# Mutations in a minibinder designed against a Sphingomonas HepT-like protein

The target was a HepT-like ribonuclease domain-containing protein from Sphingomonas, possibly a single domain of it. The site combined the start of the chain with a later helix and its adjoining loop, and offered nonpolar side chains bordered by basic ones.

Target sequence: MTRQQSVERALAMIAGPLARLHESVTEDANLFPLSANSFDRQSRKALDAFLQRFQQVYDILARKVMPAMHLFLTADVRPRSFRDTLDAFERLELIDSADRWEELNELRNRLIHEYALDDLTRAHELNAAFAAAPMITAAAERFAHIIAAKDFDDLGAETQK

Starting binder, 73 residues in three helices: MKEEIAKLIDEIFEEMDKDAKEHDIDTEAFIDAFTLDLIYGDADDYEFDDEAGDIFKEYKKRFKEVFDIQEKL

In silico complex, binder last:
Amino acid sequence: MTRQQSVERALAMIAGPLARLHESVTEDANLFPLSANSFDRQSRKALDAFLQRFQQVYDILARKVMPAMHLFLTADVRPRSFRDTLDAFERLELIDSADRWEELNELRNRLIHEYALDDLTRAHELNAAFAAAPMITAAAERFAHIIAAKDFDDLGAETQK
Amino acid sequence: MKEEIAKLIDEIFEEMDKDAKEHDIDTEAFIDAFTLDLIYGDADDYEFDDEAGDIFKEYKKRFKEVFDIQEKL
């Protein structure tokens, strides 16, 4: 498995989860914005699905796709932090803002414990996650597009046509 | 240069993939854990059995050699 094949596998892995996240965002948009009163039984089922899909997509993107992309694009094996990867991606114009992505990472970390939040705080955090879904989707699509474009380069034998 | 480093990395990845398969290791999980550790320096969340752990450590040494070459370039 080459670096490029590793990236391609990670991008293939996110496709199904991303589609399911999109279903939640599309089908349950009417629940948002949430308030402290938004957590009746039926809404909780939909929101639990959204949260699970959001976390799965984010984790695949941040912990599988981005490290593989960074290694592929830079061929640099120096130890880095997640923030350093975000800074490199911003400089390469793969993401718009390292600061926004770091905020998203903090949001994801707080949502690991969402069951311990009061309903007002939980509503705020889930509203932020819902608002961030387009940014996650756009990044995943941009990364897939860049890798597909590398397959069409005139580099020939080193890449799949 | 960068192209030679990229080729060396790809060769080591192919060897690592082959070794993992020969030892009946979950290759996808192994490669993901290794890449995460290599780039983020965050190895401590992955638990491998002794055999997979030994292979992981062997390839970390191999990549340390690549890093030393990069520092000289």

All structures and effects on binding were computed predictions, and none was measured. Every mutation was in the binder, and each mutant was compared with the parent sequence, meaning the best design up to that point.

## 1. Ala6 to Thr, Phe13 to His, Ile39 to Val

Bearing these three mutations, the binder was predicted to bind far less strongly, and no reliable complex was obtained. In the parent, Phe13 and Ile39 both rested on target Leu71, Ile39 also met target Pro67 and His70, and Ala6 only grazed the surface. Poorer nonpolar cover of target Leu71 may have contributed, but the mutations could not be separated.

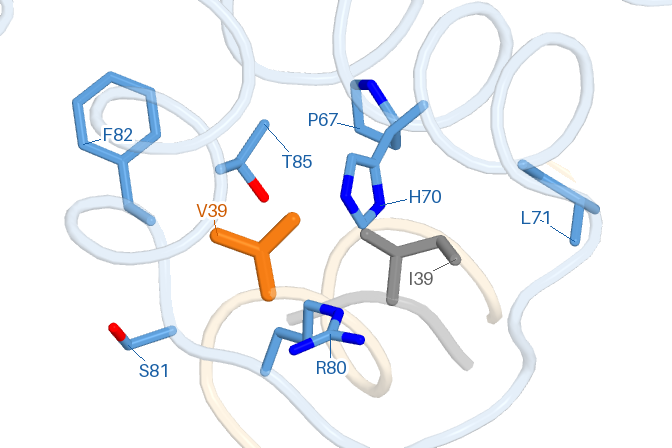
Ile39 to Val on the parent's pose near target Pro67, His70 and Leu71, with the old side chain gray, the new one orange and target residues blue. In every panel, a dashed line is a polar contact in that particular model; a bond that most other predictions lack is treated as absent in the text.

## 2. Asp17 to Ile

With Asp17 to Ile introduced, predicted affinity fell sharply. Asp17, in the first helix, had lain against target Met1, whereas the mutant had no dependable placement. A branched, nonpolar side chain apparently did not suit this spot beside the polar terminus of the target chain.

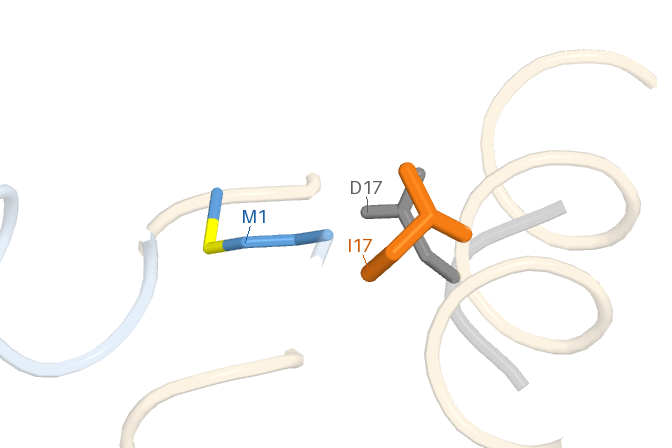
Asp17 to Ile beside target Met1.

## 3. Asp17 to Met, Asp45 to Trp

Set against the parent, this double mutant was far inferior in modelled binding, and its position was uncertain. It again put a nonpolar residue beside target Met1. Asp45, in a loop, had made no lasting target contact, but an effect of the bulky tryptophan could not be excluded.

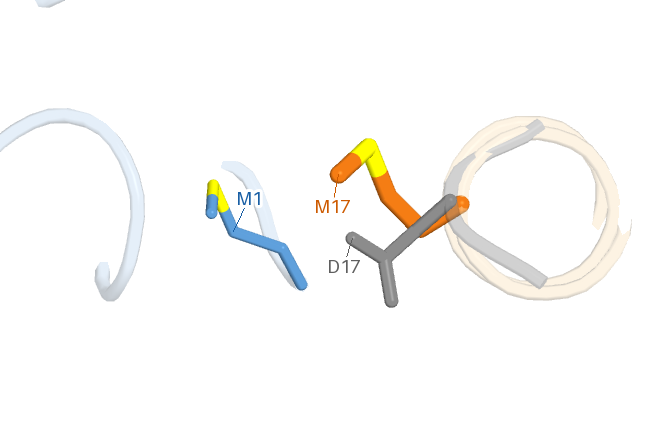
Asp17 to Met on the parent's pose beside target Met1.

## 4. Phe63 to Asn

Checked computationally, Phe63 to Asn appeared to weaken binding, and it gave no convincing complex. The ring of Phe63, in the third helix, had leaned on target Val77. A small polar amide was probably a poor partner for valine and may also have loosened the binder's own packing.

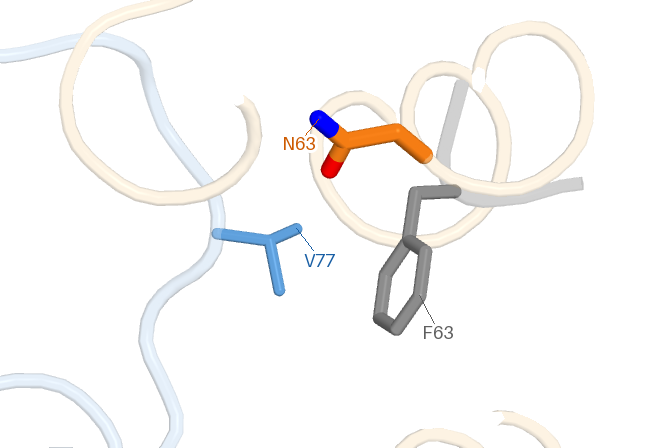
Phe63 to Asn on the parent's pose beside target Val77.

## 5. Glu3 to Pro, Ala6 to Ile, Asp32 to Gly

Carrying these mutations, the binder was expected to bind much more weakly and could not be placed with confidence. Asp32 had formed salt bridges with target Arg9 and Lys64, which glycine cannot make. Glu3 and Ala6 had offered little contact. Proline and glycine also tend to destabilize helices, so several causes were plausible.

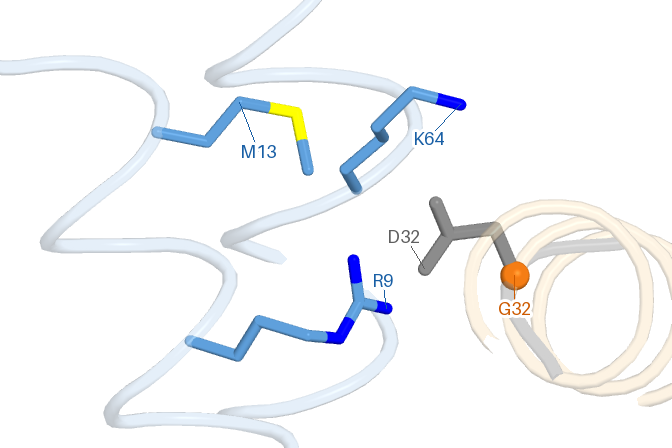
Asp32 to Gly on the parent's pose near target Arg9 and Lys64.

## 6. Asp17 to Ala, Leu38 to Lys, Tyr40 to Phe

Once these mutations were introduced, computed affinity dropped steeply, leaving no well-defined complex. Alanine removed the polar group beside target Met1, and lysine put a charge where Leu38 had covered target Leu71 and Val77. Phenylalanine lacked the hydroxyl of Tyr40, which had hydrogen-bonded to the backbone of target Ala62. Any of these could have mattered.

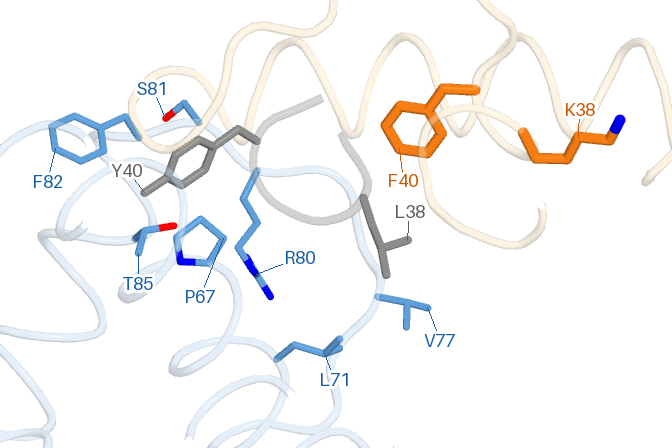
Tyr40 to Phe and Leu38 to Lys on the parent's pose near target Pro67, Leu71, Val77 and Phe82.

## 7. Asp32 to Glu

Compared with the parent, the Asp32 to Glu mutant showed about the same predicted binding and was not kept. The longer acid retained the salt bridge to target Lys64 but lost the one to target Arg9. Keeping a negative charge here seemed to matter more than its exact reach.

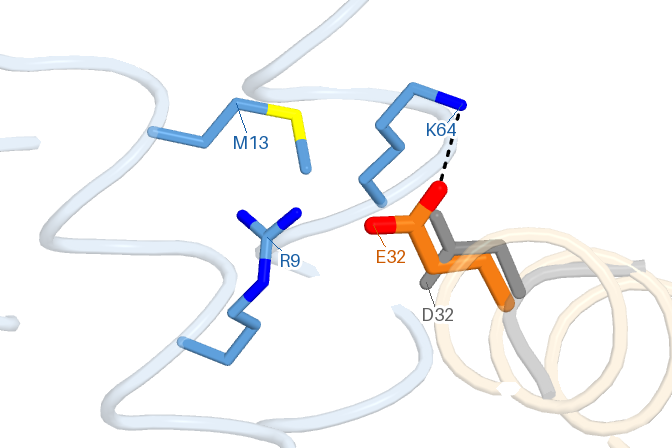
Asp32 to Glu near target Arg9 and Lys64.

## 8. Asp17 to Glu

In the model, Asp17 to Glu made little difference to binding, and the parent was retained. Glutamate still lay against target Met1 and added a hydrogen bond to its backbone. That brought no clear gain, but the contrast with isoleucine suggested a preference for polar side chains.

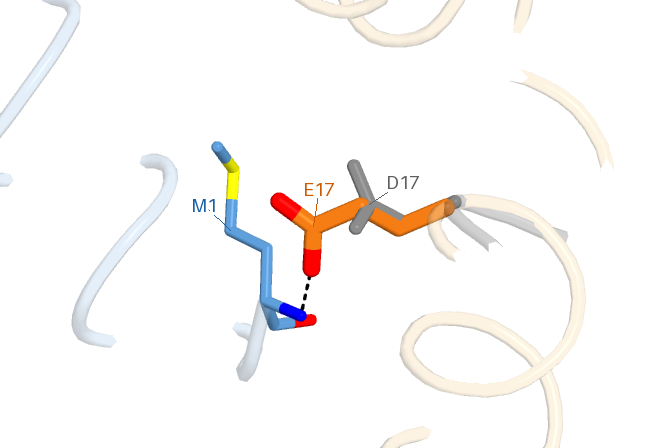
Asp17 to Glu beside target Met1.

## 9. Tyr40 to Leu, Phe67 to Tyr

With both mutations, the binder was predicted to bind with essentially unchanged strength, so neither was adopted. Leu40 touched target Ser81 and Phe82 but gave up the tyrosine's hydrogen bond to target Ala62 and its packing on Pro67 and Thr85. Tyr67 spread from target Arg78 to the neighboring Val77 and Pro79. A loss at one position may have offset a gain at the other.

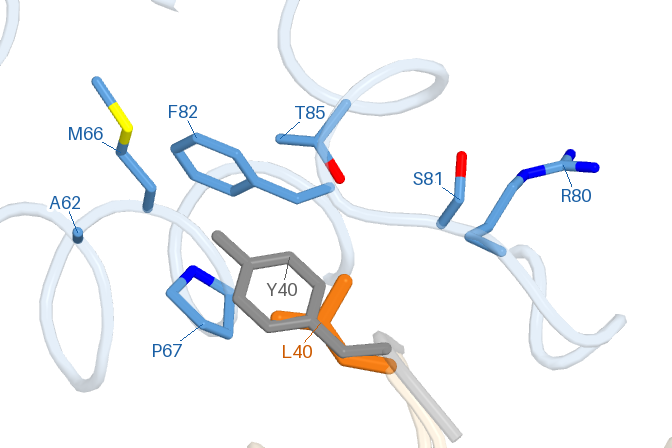
Tyr40 to Leu near target Ala62, Pro67, Ser81 and Phe82.

## 10. Lys2 to Val, Phe13 to Val, Glu28 to Lys

After these mutations, predicted affinity fell greatly, and no trustworthy arrangement emerged. Lys2 had hydrogen-bonded to the backbone of target Leu73, and Phe13 had reached target Leu71. Glu28 had sat against target Arg9, where lysine would bring like charges together. Repulsion was a reasonable explanation, although it was not tested alone.

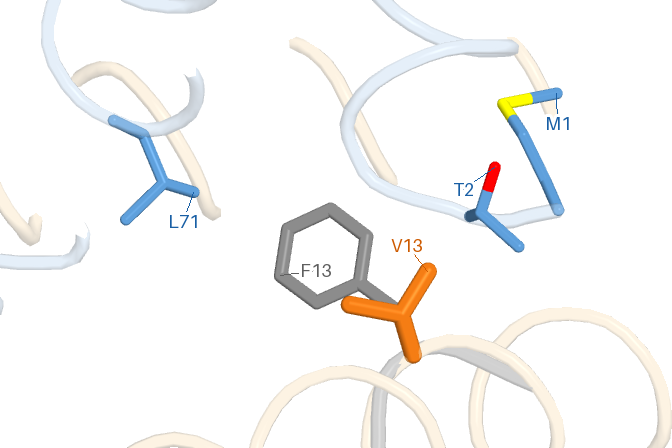
Phe13 to Val on the parent's pose near target Met1, Thr2 and Leu71.

## 11. Ile9 to Val, Leu36 to Gln, Phe63 to Leu

This triple mutant was judged far inferior to the parent in computed binding and lacked a reliable position. Ile9 had nestled among target Arg3, Leu71, Ala75 and Val77, while Leu36 met target Arg63 and Phe63 met target Val77. Each replacement was smaller or more polar, so together they may have thinned the nonpolar packing.

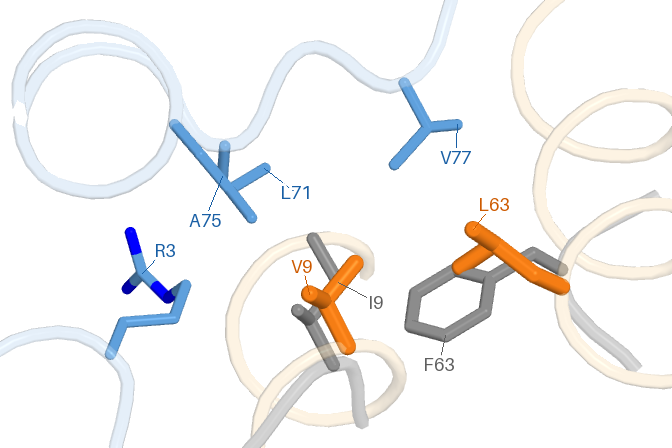
Ile9 to Val and Phe63 to Leu near target Arg3, Leu71, Ala75 and Val77.

## 12. Phe67 to Glu

Evaluated in silico, Phe67 to Glu appeared to improve binding, and the mutant became the parent sequence. Phenylalanine had touched only target Arg78, whereas glutamate lay along target Val77, Arg78 and Pro79. Binder Gln70 and Glu71 also gained contact with that arginine, while binder Lys2 left target Thr74. Tyrosine had reached the same loop residues in mutant 9, so the benefit may have come from negative charge near the arginine, although no salt bridge was seen.

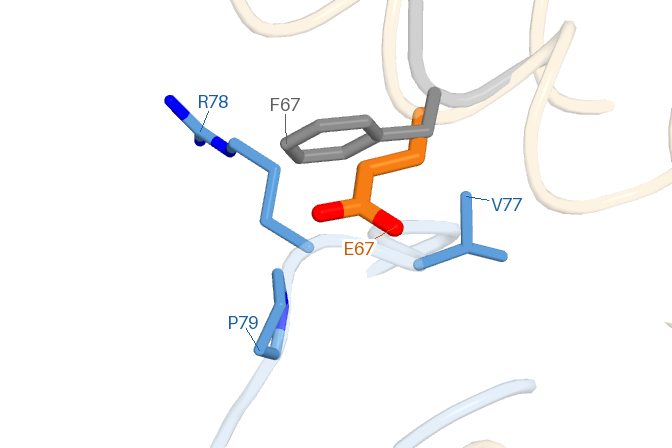
Phe67 to Glu beside target Val77, Arg78 and Pro79.

## 13. Phe13 to Leu, Glu28 to Asp, Ile39 to Val

Bearing these mutations, the binder was expected to bind about as strongly as its parent, which stayed in place. Leu13 kept contact with target Arg3 and Val39 with target Pro67 and His70, but both withdrew from target Leu71. Asp28 gained a salt bridge to target Arg9, and binder Asp10 a hydrogen bond to the backbone of target Arg3. These polar gains may have balanced the lost packing.

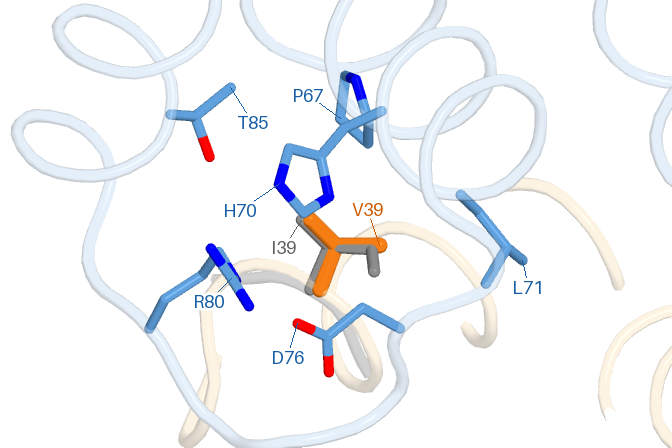
Ile39 to Val near target Pro67, His70 and Leu71.

## 14. Met1 to Gln, Thr35 to Ile, Ile39 to Val

With these mutations introduced, predicted affinity rose, and all three were carried forward. Binder residue 1 had no stable target contact in either form, and Val39 again fell short of target Leu71. Ile35 covered target Pro67 and Ala68 as threonine had, but with a wholly nonpolar side chain. A better match to that patch was a plausible cause, although no mutant isolated it.

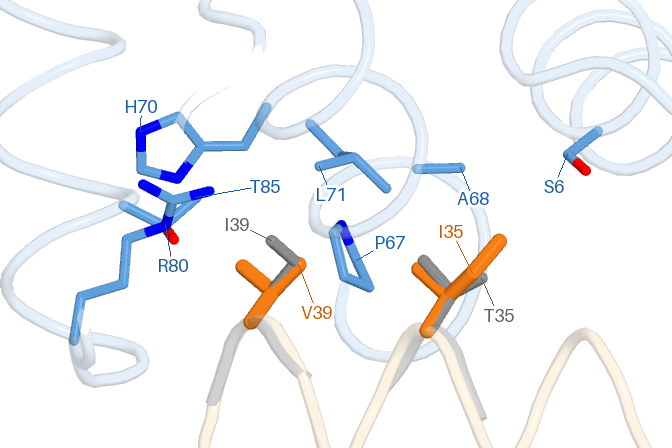
Ile39 to Val and Thr35 to Ile near target Pro67, Ala68, His70 and Leu71.

## 15. Phe13 to Leu, Asp17 to Ser

Set against the parent, this mutant was superior in modelled binding and replaced it. Ser17 hydrogen-bonded to the backbone of target Met1, where aspartate had only packed, consistent with a polar preference. Leu13 kept target Arg3 and released target Leu71, which binder Ile9 and Ile35 now touched. Either mutation, or this repacking, could have supplied the gain.

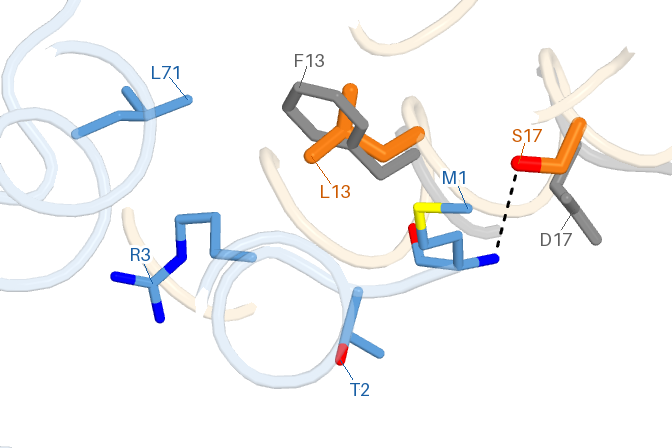
Phe13 to Leu and Asp17 to Ser near target Met1, Arg3 and Leu71.

## 16. Glu14 to Lys, Val39 to Lys, Val66 to Met

When modelled, these mutations appeared to weaken binding severely, with no credible complex. Glu14 had lain against target Met1 and Thr2, Val39 against target Pro67, His70 and Arg80, and Val66 against target Val77. The lysines added positive charge facing an already basic site, and methionine may have crowded the target valine, but their separate effects were unresolved.

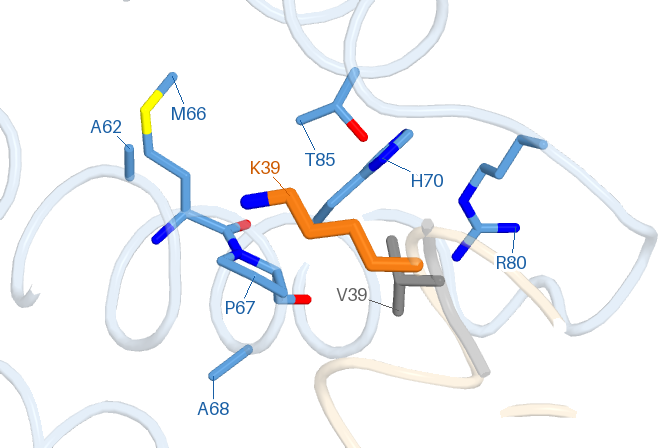
Val39 to Lys on the parent's pose near target Pro67, His70 and Arg80.

## 17. Glu11 to Asp, Glu28 to Asp, Phe34 to Met

Carrying these mutations, the binder was predicted to bind more strongly and became the parent sequence. Residues 11 and 34 made no persistent target contact, and Asp28 preserved a salt bridge to target Arg9 that Glu28 had by then formed. In a binder loop, Asp42 gained a salt bridge to target Arg63, and Tyr46 a hydrogen bond to target Lys64. Binder Leu38 lost target Leu71, and binder Phe63 lost target Val77. Contacts at the mutated positions did not explain the gain, which may have been indirect.

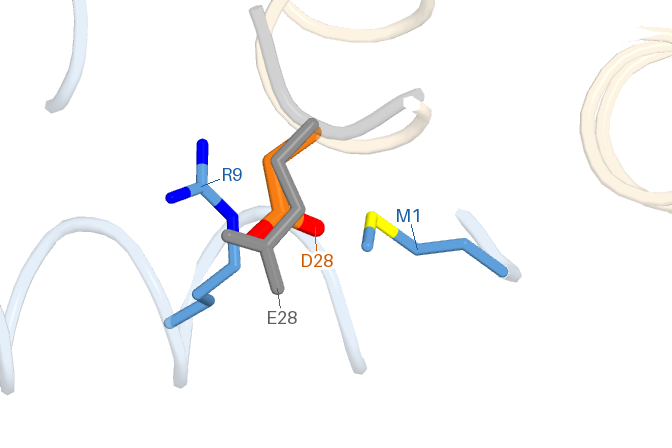
Glu28 to Asp near target Met1 and Arg9.

## 18. Glu67 to Trp

With Glu67 to Trp introduced, computed affinity fell markedly, and the binder's placement became unreliable. Glutamate had fitted along target Val77, Arg78 and Pro79. Since phenylalanine and tyrosine had been accommodated in earlier designs, the larger indole ring probably added a poor fit to the loss of charge.

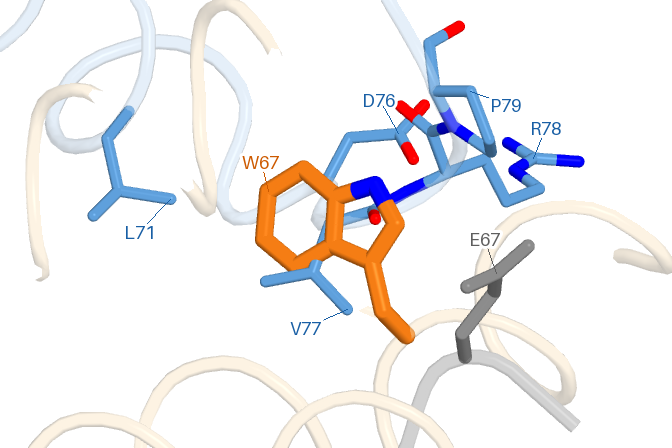
Glu67 to Trp on the parent's pose beside target Val77, Arg78 and Pro79.

## 19. Glu14 to Tyr, Glu71 to Gln

Compared with the parent, this double mutant was far inferior in predicted binding and had no settled position. Glu14 had touched target Met1 and Thr2, and Glu71 had touched target Arg78. Both mutations removed negative charge facing a basic surface, and tyrosine added bulk, but neither could be singled out.

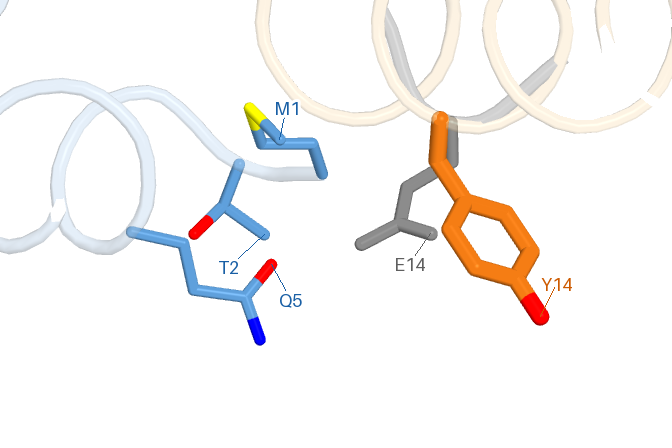
Glu14 to Tyr on the parent's pose near target Met1, Thr2 and Gln5.

## The resulting design and what the target favored

Mutant 17 was the best overall, with a confidently modelled interface and far better predicted binding than the start. It carried Met1 to Gln, Glu11 to Asp, Phe13 to Leu, Asp17 to Ser, Glu28 to Asp, Phe34 to Met, Thr35 to Ile, Ile39 to Val and Phe67 to Glu.

Final sequence: QKEEIAKLIDDILEEMSKDAKEHDIDTDAFIDAMILDLVYGDADDYEFDDEAGDIFKEYKKRFKEVEDIQEKL

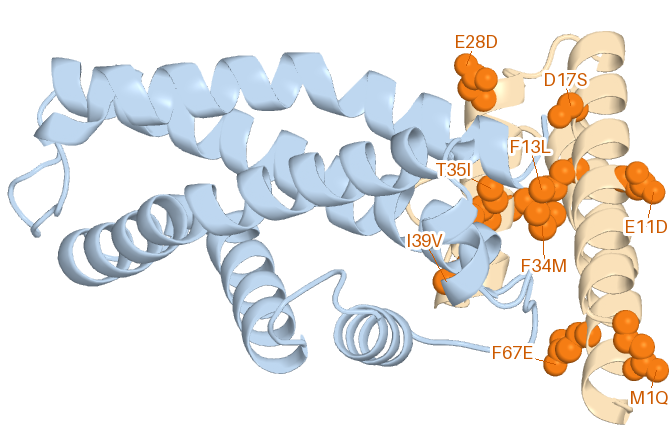
The whole final complex, with the target pale blue, the binder pale orange and side chains that differ from the start as orange spheres.

The predictions favored a nonpolar center, with binder Ile9, Ile35, Leu38, Val39 and Val66 covering the target surface from Pro67 to Val77. Binder Tyr40 lay against target Phe82 and bonded to the backbone of target Ala62, while binder Gln70 bonded to the backbone of target Ala75 and Val77.

Around this center, they favored acids: binder Asp10 at target Arg3, Asp28 and Asp32 at target Arg9 and Lys64, Asp42 and Asp45 at target Arg63, and Glu67 and Glu71 beside target Arg78. Binder position 17 suited a polar residue such as serine beside target Met1.

The clearest mutations to avoid, each tested alone, were isoleucine at binder position 17, asparagine at 63 and tryptophan at 67. On the weaker evidence of combined mutations, the predictions also disfavored adding lysines to the interface, removing its acids and placing proline or glycine in the helices.